User: How does a small helical binder cover exposed hydrophobic side chains when charged residues lie right beside them? That is the problem at this site on a Stenotrophomonas glycosyltransferase.

The target sequence is: MIQIFASVGTQAPFPRLIDYVSQWLSVNSEAVGYAQSGPSSTAPSFGGAAMISMPEFSRRISECDVLVTHAGMGNIIRALEEGVPAVIIPRQHRLGEHVNDHQVDTAAEFSMVPGIFVCSSADEFEVAMRKALAHDRGPAKAGSLEKEKLLQSIRDFLSAG

The starting 72-residue minibinder is: SEEDAGLSPEEKEARKRIRKAYLLEILNEEGLKPSPKMSLKEALAMVVQVLAPGMSPKEANKQADKLVKKWD

Computed backbone of the complex, before any changes:
Amino acid sequence: MIQIFASVGTQAPFPRLIDYVSQWLSVNSEAVGYAQSGPSSTAPSFGGAAMISMPEFSRRISECDVLVTHAGMGNIIRALEEGVPAVIIPRQHRLGEHVNDHQVDTAAEFSMVPGIFVCSSADEFEVAMRKALAHDRGPAKAGSLEKEKLLQSIRDFLSAG
Amino acid sequence: SEEDAGLSPEEKEARKRIRKAYLLEILNEEGLKPSPKMSLKEALAMVVQVLAPGMSPKEANKQADKLVKKWD
Repeated sequence: MIQIFASVGTQAPFPRLIDYVSQWLSVNSEAVGYAQSGPSSTAPSFGGAAMISMPEFSRRISECDVLVTHAGMGNIIRALEEGVPAVIIPRQHRLGEHVNDHQVDTAAEFSMVPGIFVCSSADEFEVAMRKALAHDRGPAKAGSLEKEKLLQSIRDFLSAG
Repeated sequence: SEEDAGLSPEEKEARKRIRKAYLLEILNEEGLKPSPKMSLKEALAMVVQVLAPGMSPKEANKQADKLVKKWD
């Protein structure tokens, strides 16, 4: 069974993302999904919870075949560290999904990164899912860098010179 | 740099985007509200000032330039 993990972050529900995943699962019987659907949301019919613990989040992202997520920096960084293919759906201000379009800008910045597949419509979601499933989960080469190691390397550089 | 040795061009570009994403996260945690359109060098210069608060913006830009070149 293909394992789809969806996560919308901790700030707000994201019904459009959940609808894309639900519709896709309804016509892809070889897949199962689980969604962290956000605060004040109802559980998705295909399975999920509004909020999950950090250990459960870590387990699900490490075990899934594709991550479907909003364009939050934390989730994008985590996908790259795990080497998991990610379908990114940015929240849009005009749809009432976010206070601004920062997620659209974030998605655009990552759109050329291997393993990242940005979409903004249900039709684009179908294409993005197909590309993500064809993209093998690679070794965590790009994800070997951690925030603390980056900070320490900057500190070391500044103190040397 | 030695850390990037043996990476394909695509992997090197992914490492740069990951570094930028972490720098933006650090700036957001400091309450500085960075733009995702900010360049890697711009974000790095701001983090340099967070880590060395007595450093002038001009000096921070110079250090960021040197560090970006070291990563290439």

Model: It has to bury nonpolar surface while leaving each charge with water or a partner. In the starting model, binder helix 1 crosses target Ile77, Phe110 and Leu150 and forms salt bridges with target Glu109 and Lys147. Helices 2 and 3 cover target Ile154, Phe157 and Leu158. All structures and binding outcomes here are predicted, not measured. Each trial mutates the best binder so far, called the template, and is compared with it.

User: Do A14L, R15F, Y22W and E29W make this binder stickier to the target?

Model: No, it is predicted to be less sticky. In the template's helix 1, Ala14 and Arg15 only graze the target, but Tyr22 hydrogen-bonds to target Glu81 and Glu29 pairs with target Lys147. Tryptophan has neither the hydroxyl nor the charge, which may matter, though the variant has no reliable pose to inspect.

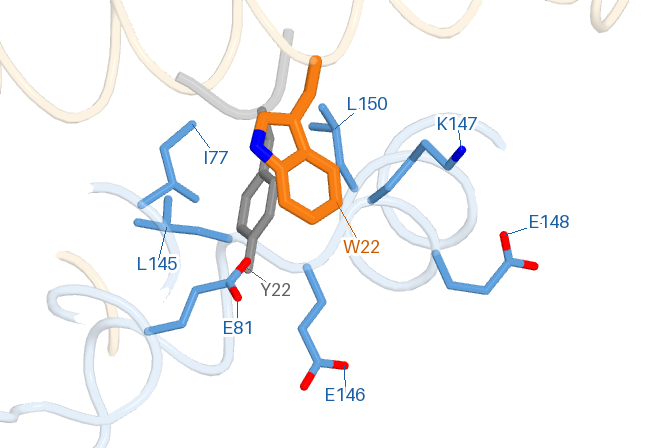
Y22W is shown near target Ile77, Glu81 and Lys147, with the old side chain gray, the new one orange and target residues blue. Only one of the repeated predictions is pictured each time, with dashes for its possible hydrogen bonds; the discussion ignores those that don't recur across predictions.

User: Suppose I introduce I18E, R19V, K20I and L51W. What happens to binding?

Model: Predicted binding decreases. Binder Ile18, Arg19 and Leu51 rest on target leucines 80, 150 and 151 respectively, while binder Lys20 pairs with target Glu109. The new contacts are uncertain, but isoleucine cannot keep that salt bridge, and tryptophan may crowd helix 2.

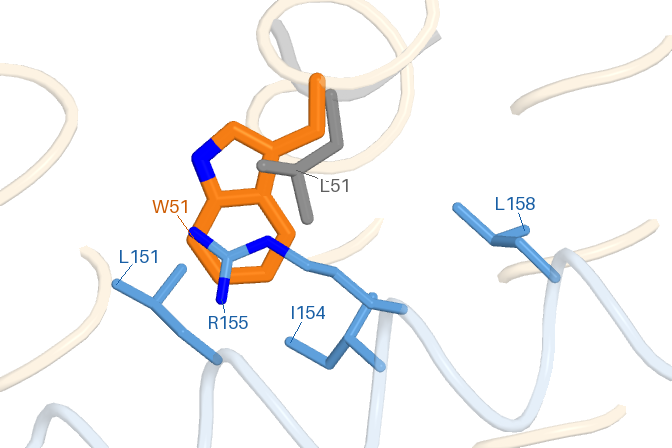
L51W is overlaid on the template's pose beside target Leu151, Ile154, Arg155 and Leu158.

User: What's the likely effect of R17K with L51Y?

Model: Likely a loss in binding, with no dependable placement predicted. Binder Arg17 engages both the backbone and the charge of target Glu109, and binder Leu51 lies against target Leu151 and Ile154. Lysine offers fewer hydrogen bonds and tyrosine adds polar bulk, so either could be responsible.

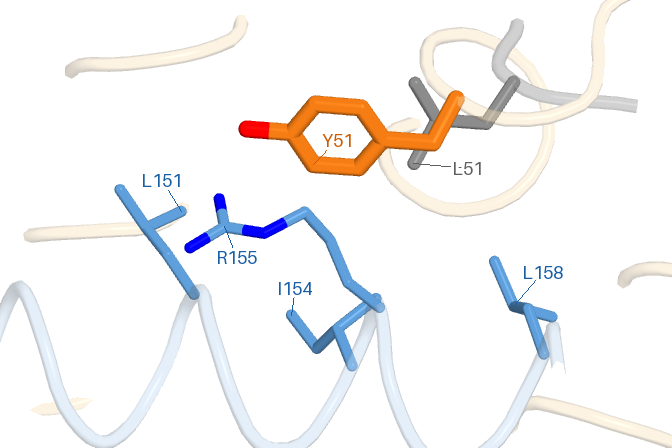
L51Y is shown with target Leu151, Ile154, Arg155 and Leu158.

User: Do A14R and L23E make it stickier?

Model: No, less sticky in the prediction. Binder Ala14 skims target Val113, and binder Leu23 sits on target Leu150. The variant's pose is unresolved, but burying glutamate against leucine is a plausible cost.

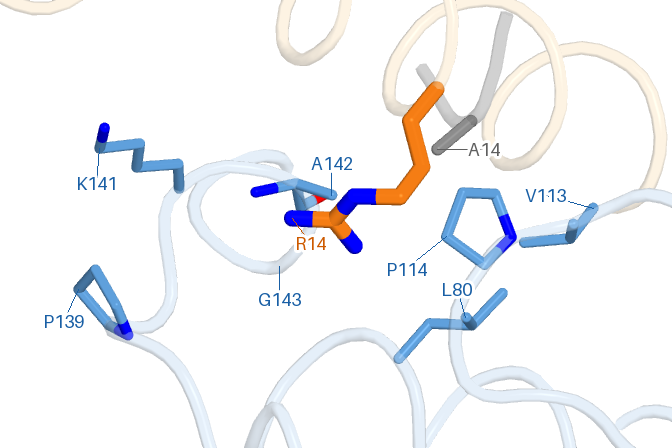
A14R is overlaid on the template's pose near target Leu80, Val113 and Pro114.

User: What happens to binding if I introduce L67I?

Model: Predicted binding stays put, and the starting design remains the template. Leu67, in binder helix 3, touches target Ile154 and Phe157. Isoleucine keeps its size and hydrophobicity, which may suffice, although its own contacts are uncertain.

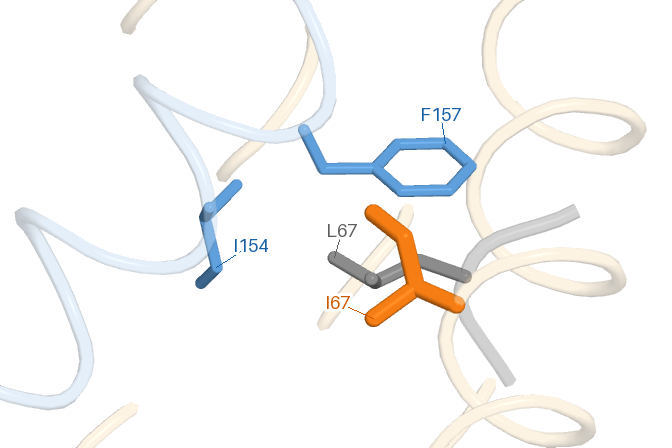
L67I is shown beside target Ile154 and Phe157.

User: What's the likely effect of Y22L?

Model: Likely no real change in predicted binding, so the template stands. Binder Tyr22 contacts target Ile77, Glu146 and Lys147 and hydrogen-bonds to target Glu81. Leucine cannot be placed reliably, but the result suggests that this hydrogen bond is dispensable.

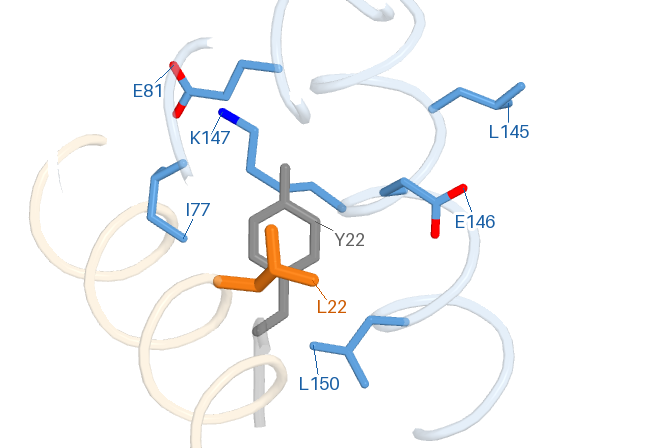
Y22L is shown among target Ile77, Glu81, Glu146 and Lys147.

User: Do L23F and Q63K make it stickier?

Model: Yes, it is predicted to be stickier, and both mutations enter the template. Where binder Leu23 meets target Leu150, Phe23 also reaches target Ile154. In helix 3, Lys63 keeps glutamine's contact with target Leu158, adds target Phe157 and hydrogen-bonds to the backbone of target Gly161. Binder Arg17 loses its packing against target Glu109. Broader hydrophobic coverage may explain the gain, but neither mutation can be credited alone.

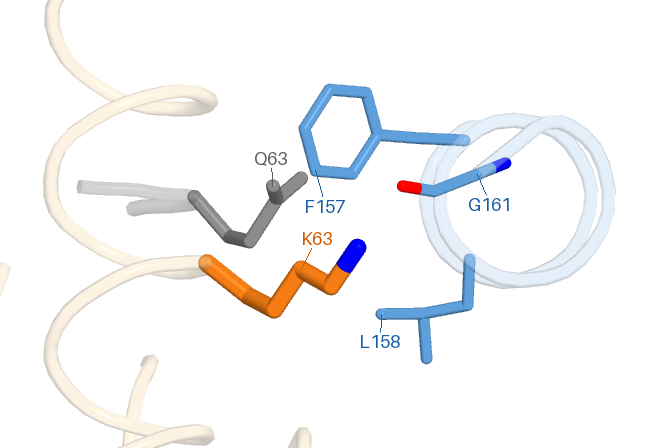
Q63K is shown with target Phe157, Leu158 and Gly161.

User: Suppose I introduce L24Y. What happens?

Model: Computed binding decreases. Binder Leu24 rests on target Met73, whereas tyrosine finds no lasting contact. Binder Glu10 and Arg15 gain contacts, but binder Glu25 leaves target Ile77, and binder Pro36 leaves target His102 and Asp105. In this template, the larger ring may shift how the binder sits.

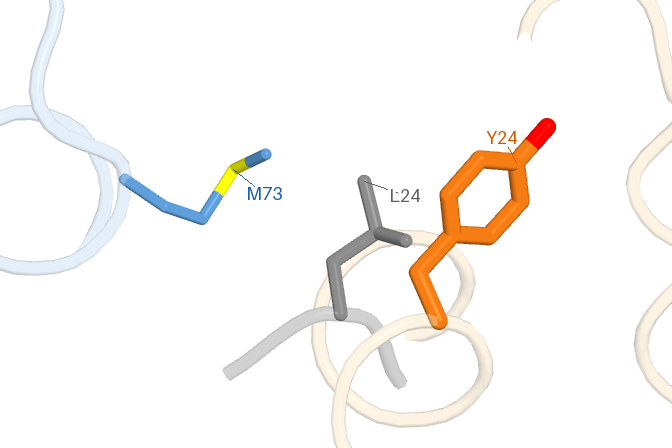
L24Y is shown beside target Met73.

User: What's the likely effect of R17L, V47E, K63R and L67F?

Model: Likely a large loss, with no trustworthy pose predicted. Binder Arg17 and Lys63 hydrogen-bond to the target backbone, Val47 brushes target Leu151, and Leu67 meets target Ile154 and Phe157. Leucine cannot supply arginine's hydrogen bond, and glutamate brings charge near hydrophobic surface, but the four effects cannot be separated.

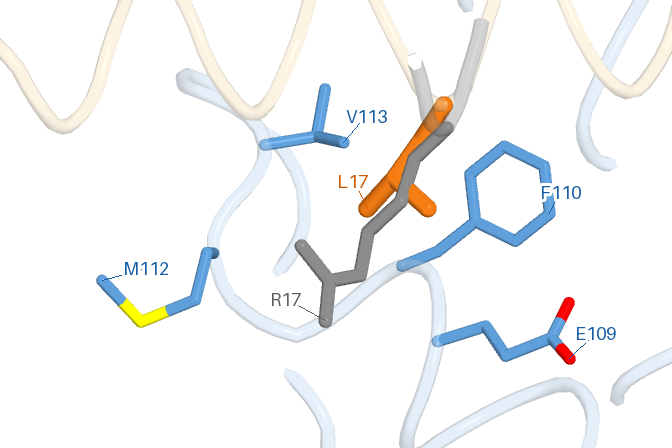
R17L is shown near target Glu109, Phe110, Met112 and Val113.

User: Does I18K make it stickier?

Model: No, it is predicted to be far less sticky. Binder Ile18 has no persistent target contact in this template, and the variant has no clear placement, so contacts do not explain the drop.

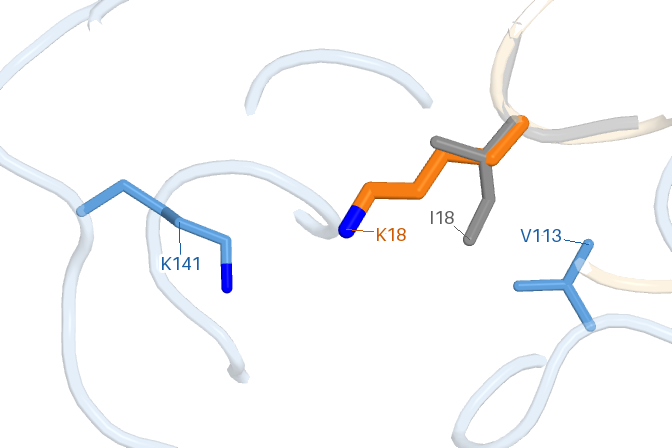
I18K is overlaid on the template's pose near target Val113 and Lys141.

User: What happens to binding with E13K?

Model: Modelled binding decreases sharply. The mutation reverses a charge on helix 1, but binder Glu13 has no regular partner on the target and the new pose is uncertain. The cause is unclear.

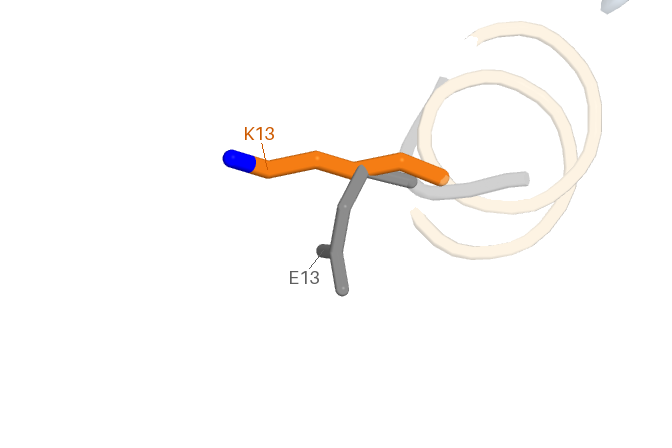
E13K is shown with no target residue close enough to draw.

User: What's the likely effect of A21K, I26V, K66M and L67R?

Model: Likely a loss in predicted binding. Binder Ala21 fits against target Ile77 and Phe110, Ile26 against target Lys147 and Leu151, and Lys66 and Leu67 against target Phe157. No firm pose emerges, but long, charged side chains at 21 and 67 probably suit those nonpolar patches poorly.

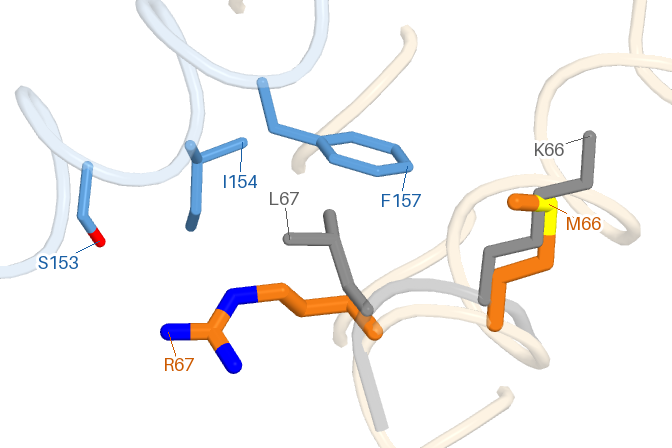
L67R and K66M are overlaid on the template's pose beside target Ser153, Ile154 and Phe157.

User: Do A14E, L44Y, L67I and K70Y make it stickier?

Model: No, far less sticky by prediction. Binder Ala14 grazes target Val113, while binder Leu44, Leu67 and Lys70 together cover target Ile154 and Phe157. The new contacts are unresolved. L67I alone is neutral in the starting design, so suspicion falls on the added charge, the bulky tyrosines or the combination.

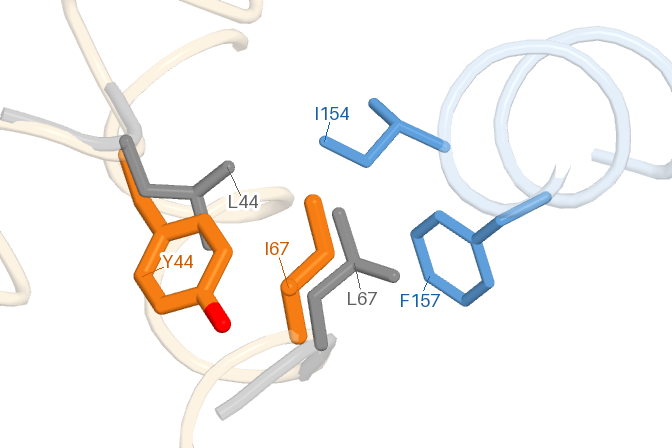
L67I and L44Y are overlaid on the template's pose beside target Ile154 and Phe157.

User: Suppose I introduce K20H, K63Y, K66F and W71M. What happens?

Model: Predicted binding falls steeply. The mutations replace binder Lys20, which pairs with target Glu109, two lysines lying on target Phe157, and the tryptophan covering target Leu150. Losing polar links and a broad ring together could be costly, though the variant cannot be positioned with confidence.

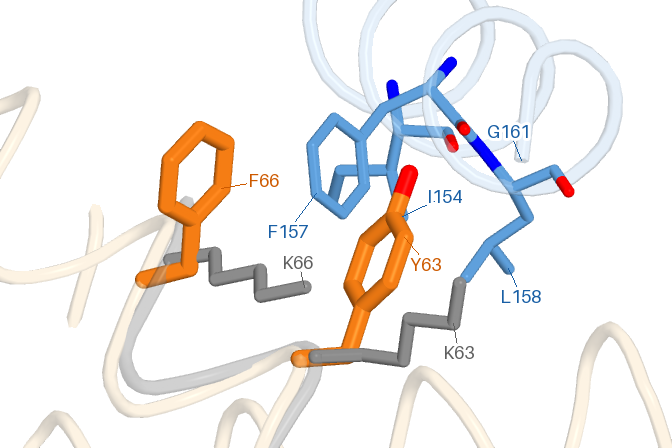
K63Y and K66F are overlaid on the template's pose near target Phe157, Leu158 and Gly161.

User: What's the likely effect of R17I?

Model: Likely no real change in computed binding, so the template keeps Arg17. Isoleucine gives up the hydrogen bond to the backbone of target Glu109, retains target Val113 and adds target Phe110. Binder Pro36 and Lys37 also leave target Asp105. The new hydrophobic contact may roughly repay these losses.

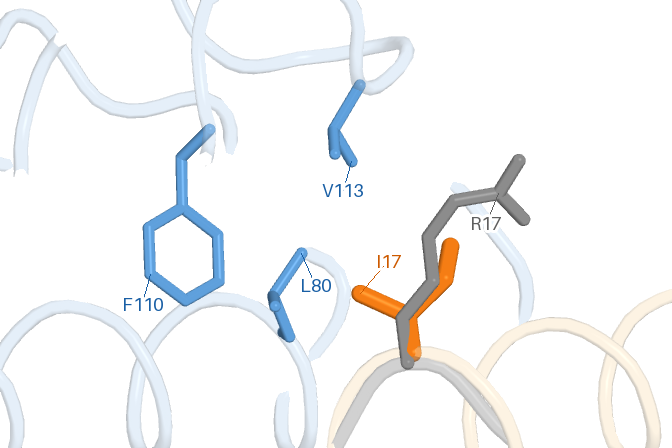
R17I is shown near target Leu80, Phe110 and Val113, with the old binder laid onto the new pose.

User: Do E13K, R17I, I18K and L24Y together make it stickier?

Model: Yes, it is predicted to be much stickier, and all four join the template. Binder positions 13 and 18, previously without stable contacts, now engage: Lys13 meets target Met112, while Lys18 lies on target Leu80 and Val113 and forms a salt bridge with target Glu146. Ile17 trades arginine's hydrogen bond for packing across target Glu109, Phe110, Met112 and Val113. Binder Tyr24 touches target Met73, as leucine does.

Singly, three of these mutations are unfavorable and R17I is neutral, so the benefit depends on combining mutations. Perhaps isoleucine seats helix 1 so that the lysines can reach partners.

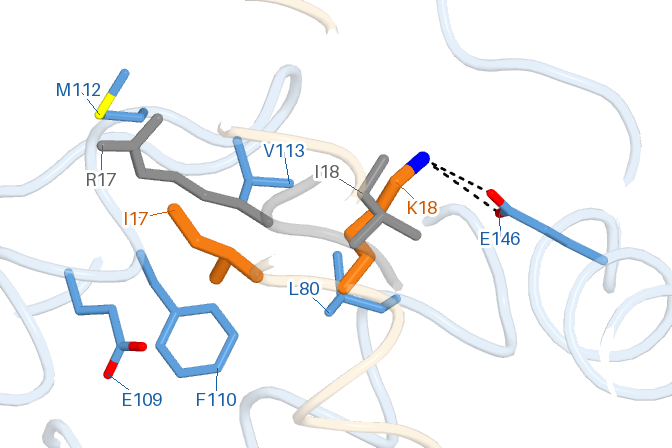
R17I and I18K are shown with target Leu80, Phe110, Met112, Val113 and Glu146.

User: What happens to binding if I introduce K18Y and L51E?

Model: Predicted binding decreases greatly, and the pose becomes uncertain. Tyrosine cannot keep binder Lys18's salt bridge to target Glu146, and glutamate puts a charge where binder Leu51 covers target Ile154. Either could hurt.

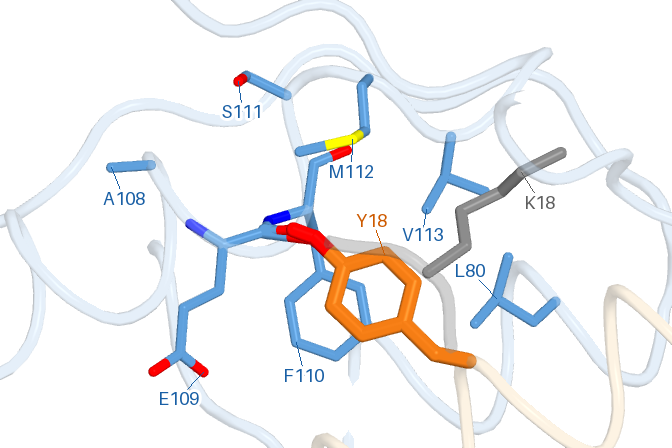
K18Y is shown near target Leu80, Phe110 and Val113.

User: What's the likely effect of E25A?

Model: Likely a gain in predicted binding, and Ala25 enters the template. Binder Glu25 pairs with target Lys147 but also sits near the like charge of target Glu81. Alanine drops both interactions and still touches target Ile77. Binder Tyr24 now reaches that isoleucine as Ala21 leaves it, and binder Ile26 regains target Lys147. Removing a carboxylate from this partly nonpolar, partly acidic spot may outweigh the lost salt bridge, even though binder Glu29 now approaches target Glu81.

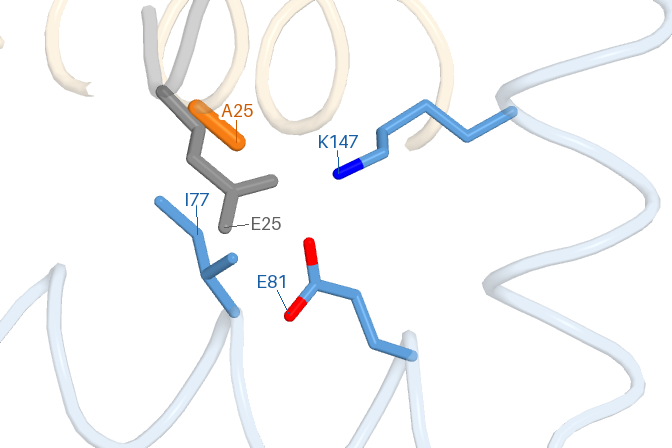
E25A is shown with target Ile77, Glu81 and Lys147.

User: Does A25M make it stickier?

Model: No, less sticky in the model, so Ala25 stays. Methionine also touches target Ile77, and binder Ala21 regains that contact, but binder Tyr24 loses it. Binder Glu29 loses its salt bridge to target Lys147, and binder Lys37 leaves target His102. The longer side chain seems to displace its neighbors.

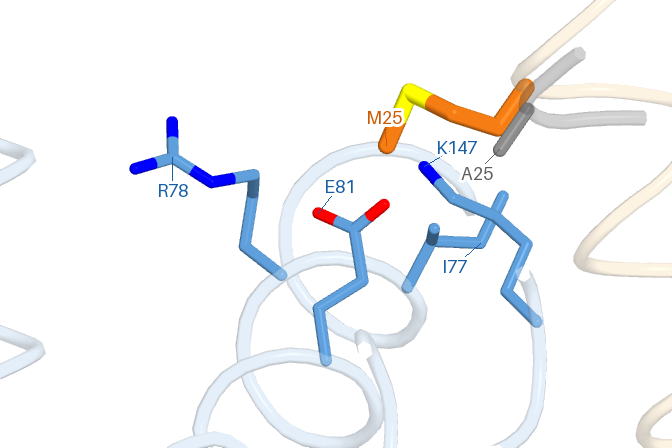
A25M is shown with target Ile77, Arg78, Glu81 and Lys147.

User: Which design is best overall, and what does this target want?

Model: The best carries E13K, R17I, I18K, L23F, L24Y, E25A and Q63K. It has a confidently modelled interface and is predicted to bind far better than the start.

Its sequence is: SEEDAGLSPEEKKARKIKRKAYFYAILNEEGLKPSPKMSLKEALAMVVQVLAPGMSPKEANKKADKLVKKWD

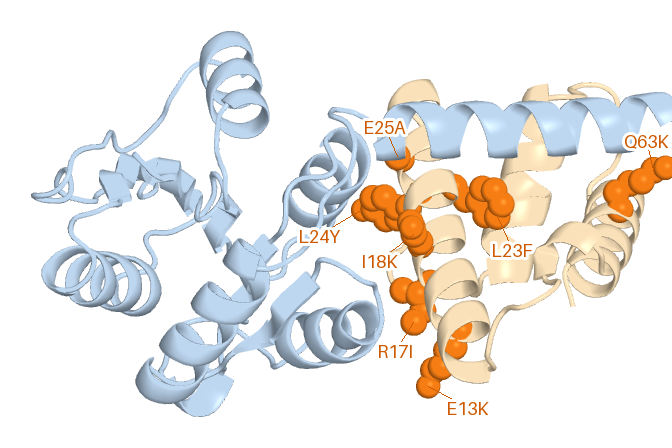
The final complex shows the target in pale blue and the binder in pale orange, with side chains that differ from the start as orange spheres.

The predictions favor a broad hydrophobic face. On binder helix 1, Ile17 and Ala21 cover target Phe110, Tyr24 and a small, uncharged Ala25 share target Ile77, and aromatic Phe23 spans target Leu150 and Ile154. From helices 2 and 3, Leu44, Val48, Leu51, Leu67 and Trp71 cover the target helix running from Leu150 to Leu158. In the starting design, position 22 tolerates leucine and position 67 isoleucine.

Around that face, they favor long side chains with matching polar tips: binder Lys18 with target Glu146, Lys20 with target Glu109, Glu29 with target Lys147, and Lys63 with the backbone of target Gly161. Binder Lys13, Ile17, Lys18 and Tyr24 are favored as a set, since none helps alone.

They favor avoiding glutamate or methionine at binder position 25. More tentatively, because those mutations come in groups, they also favor keeping charge away from binder positions 21, 23, 47, 51 and 67, and large rings away from 44 and 51.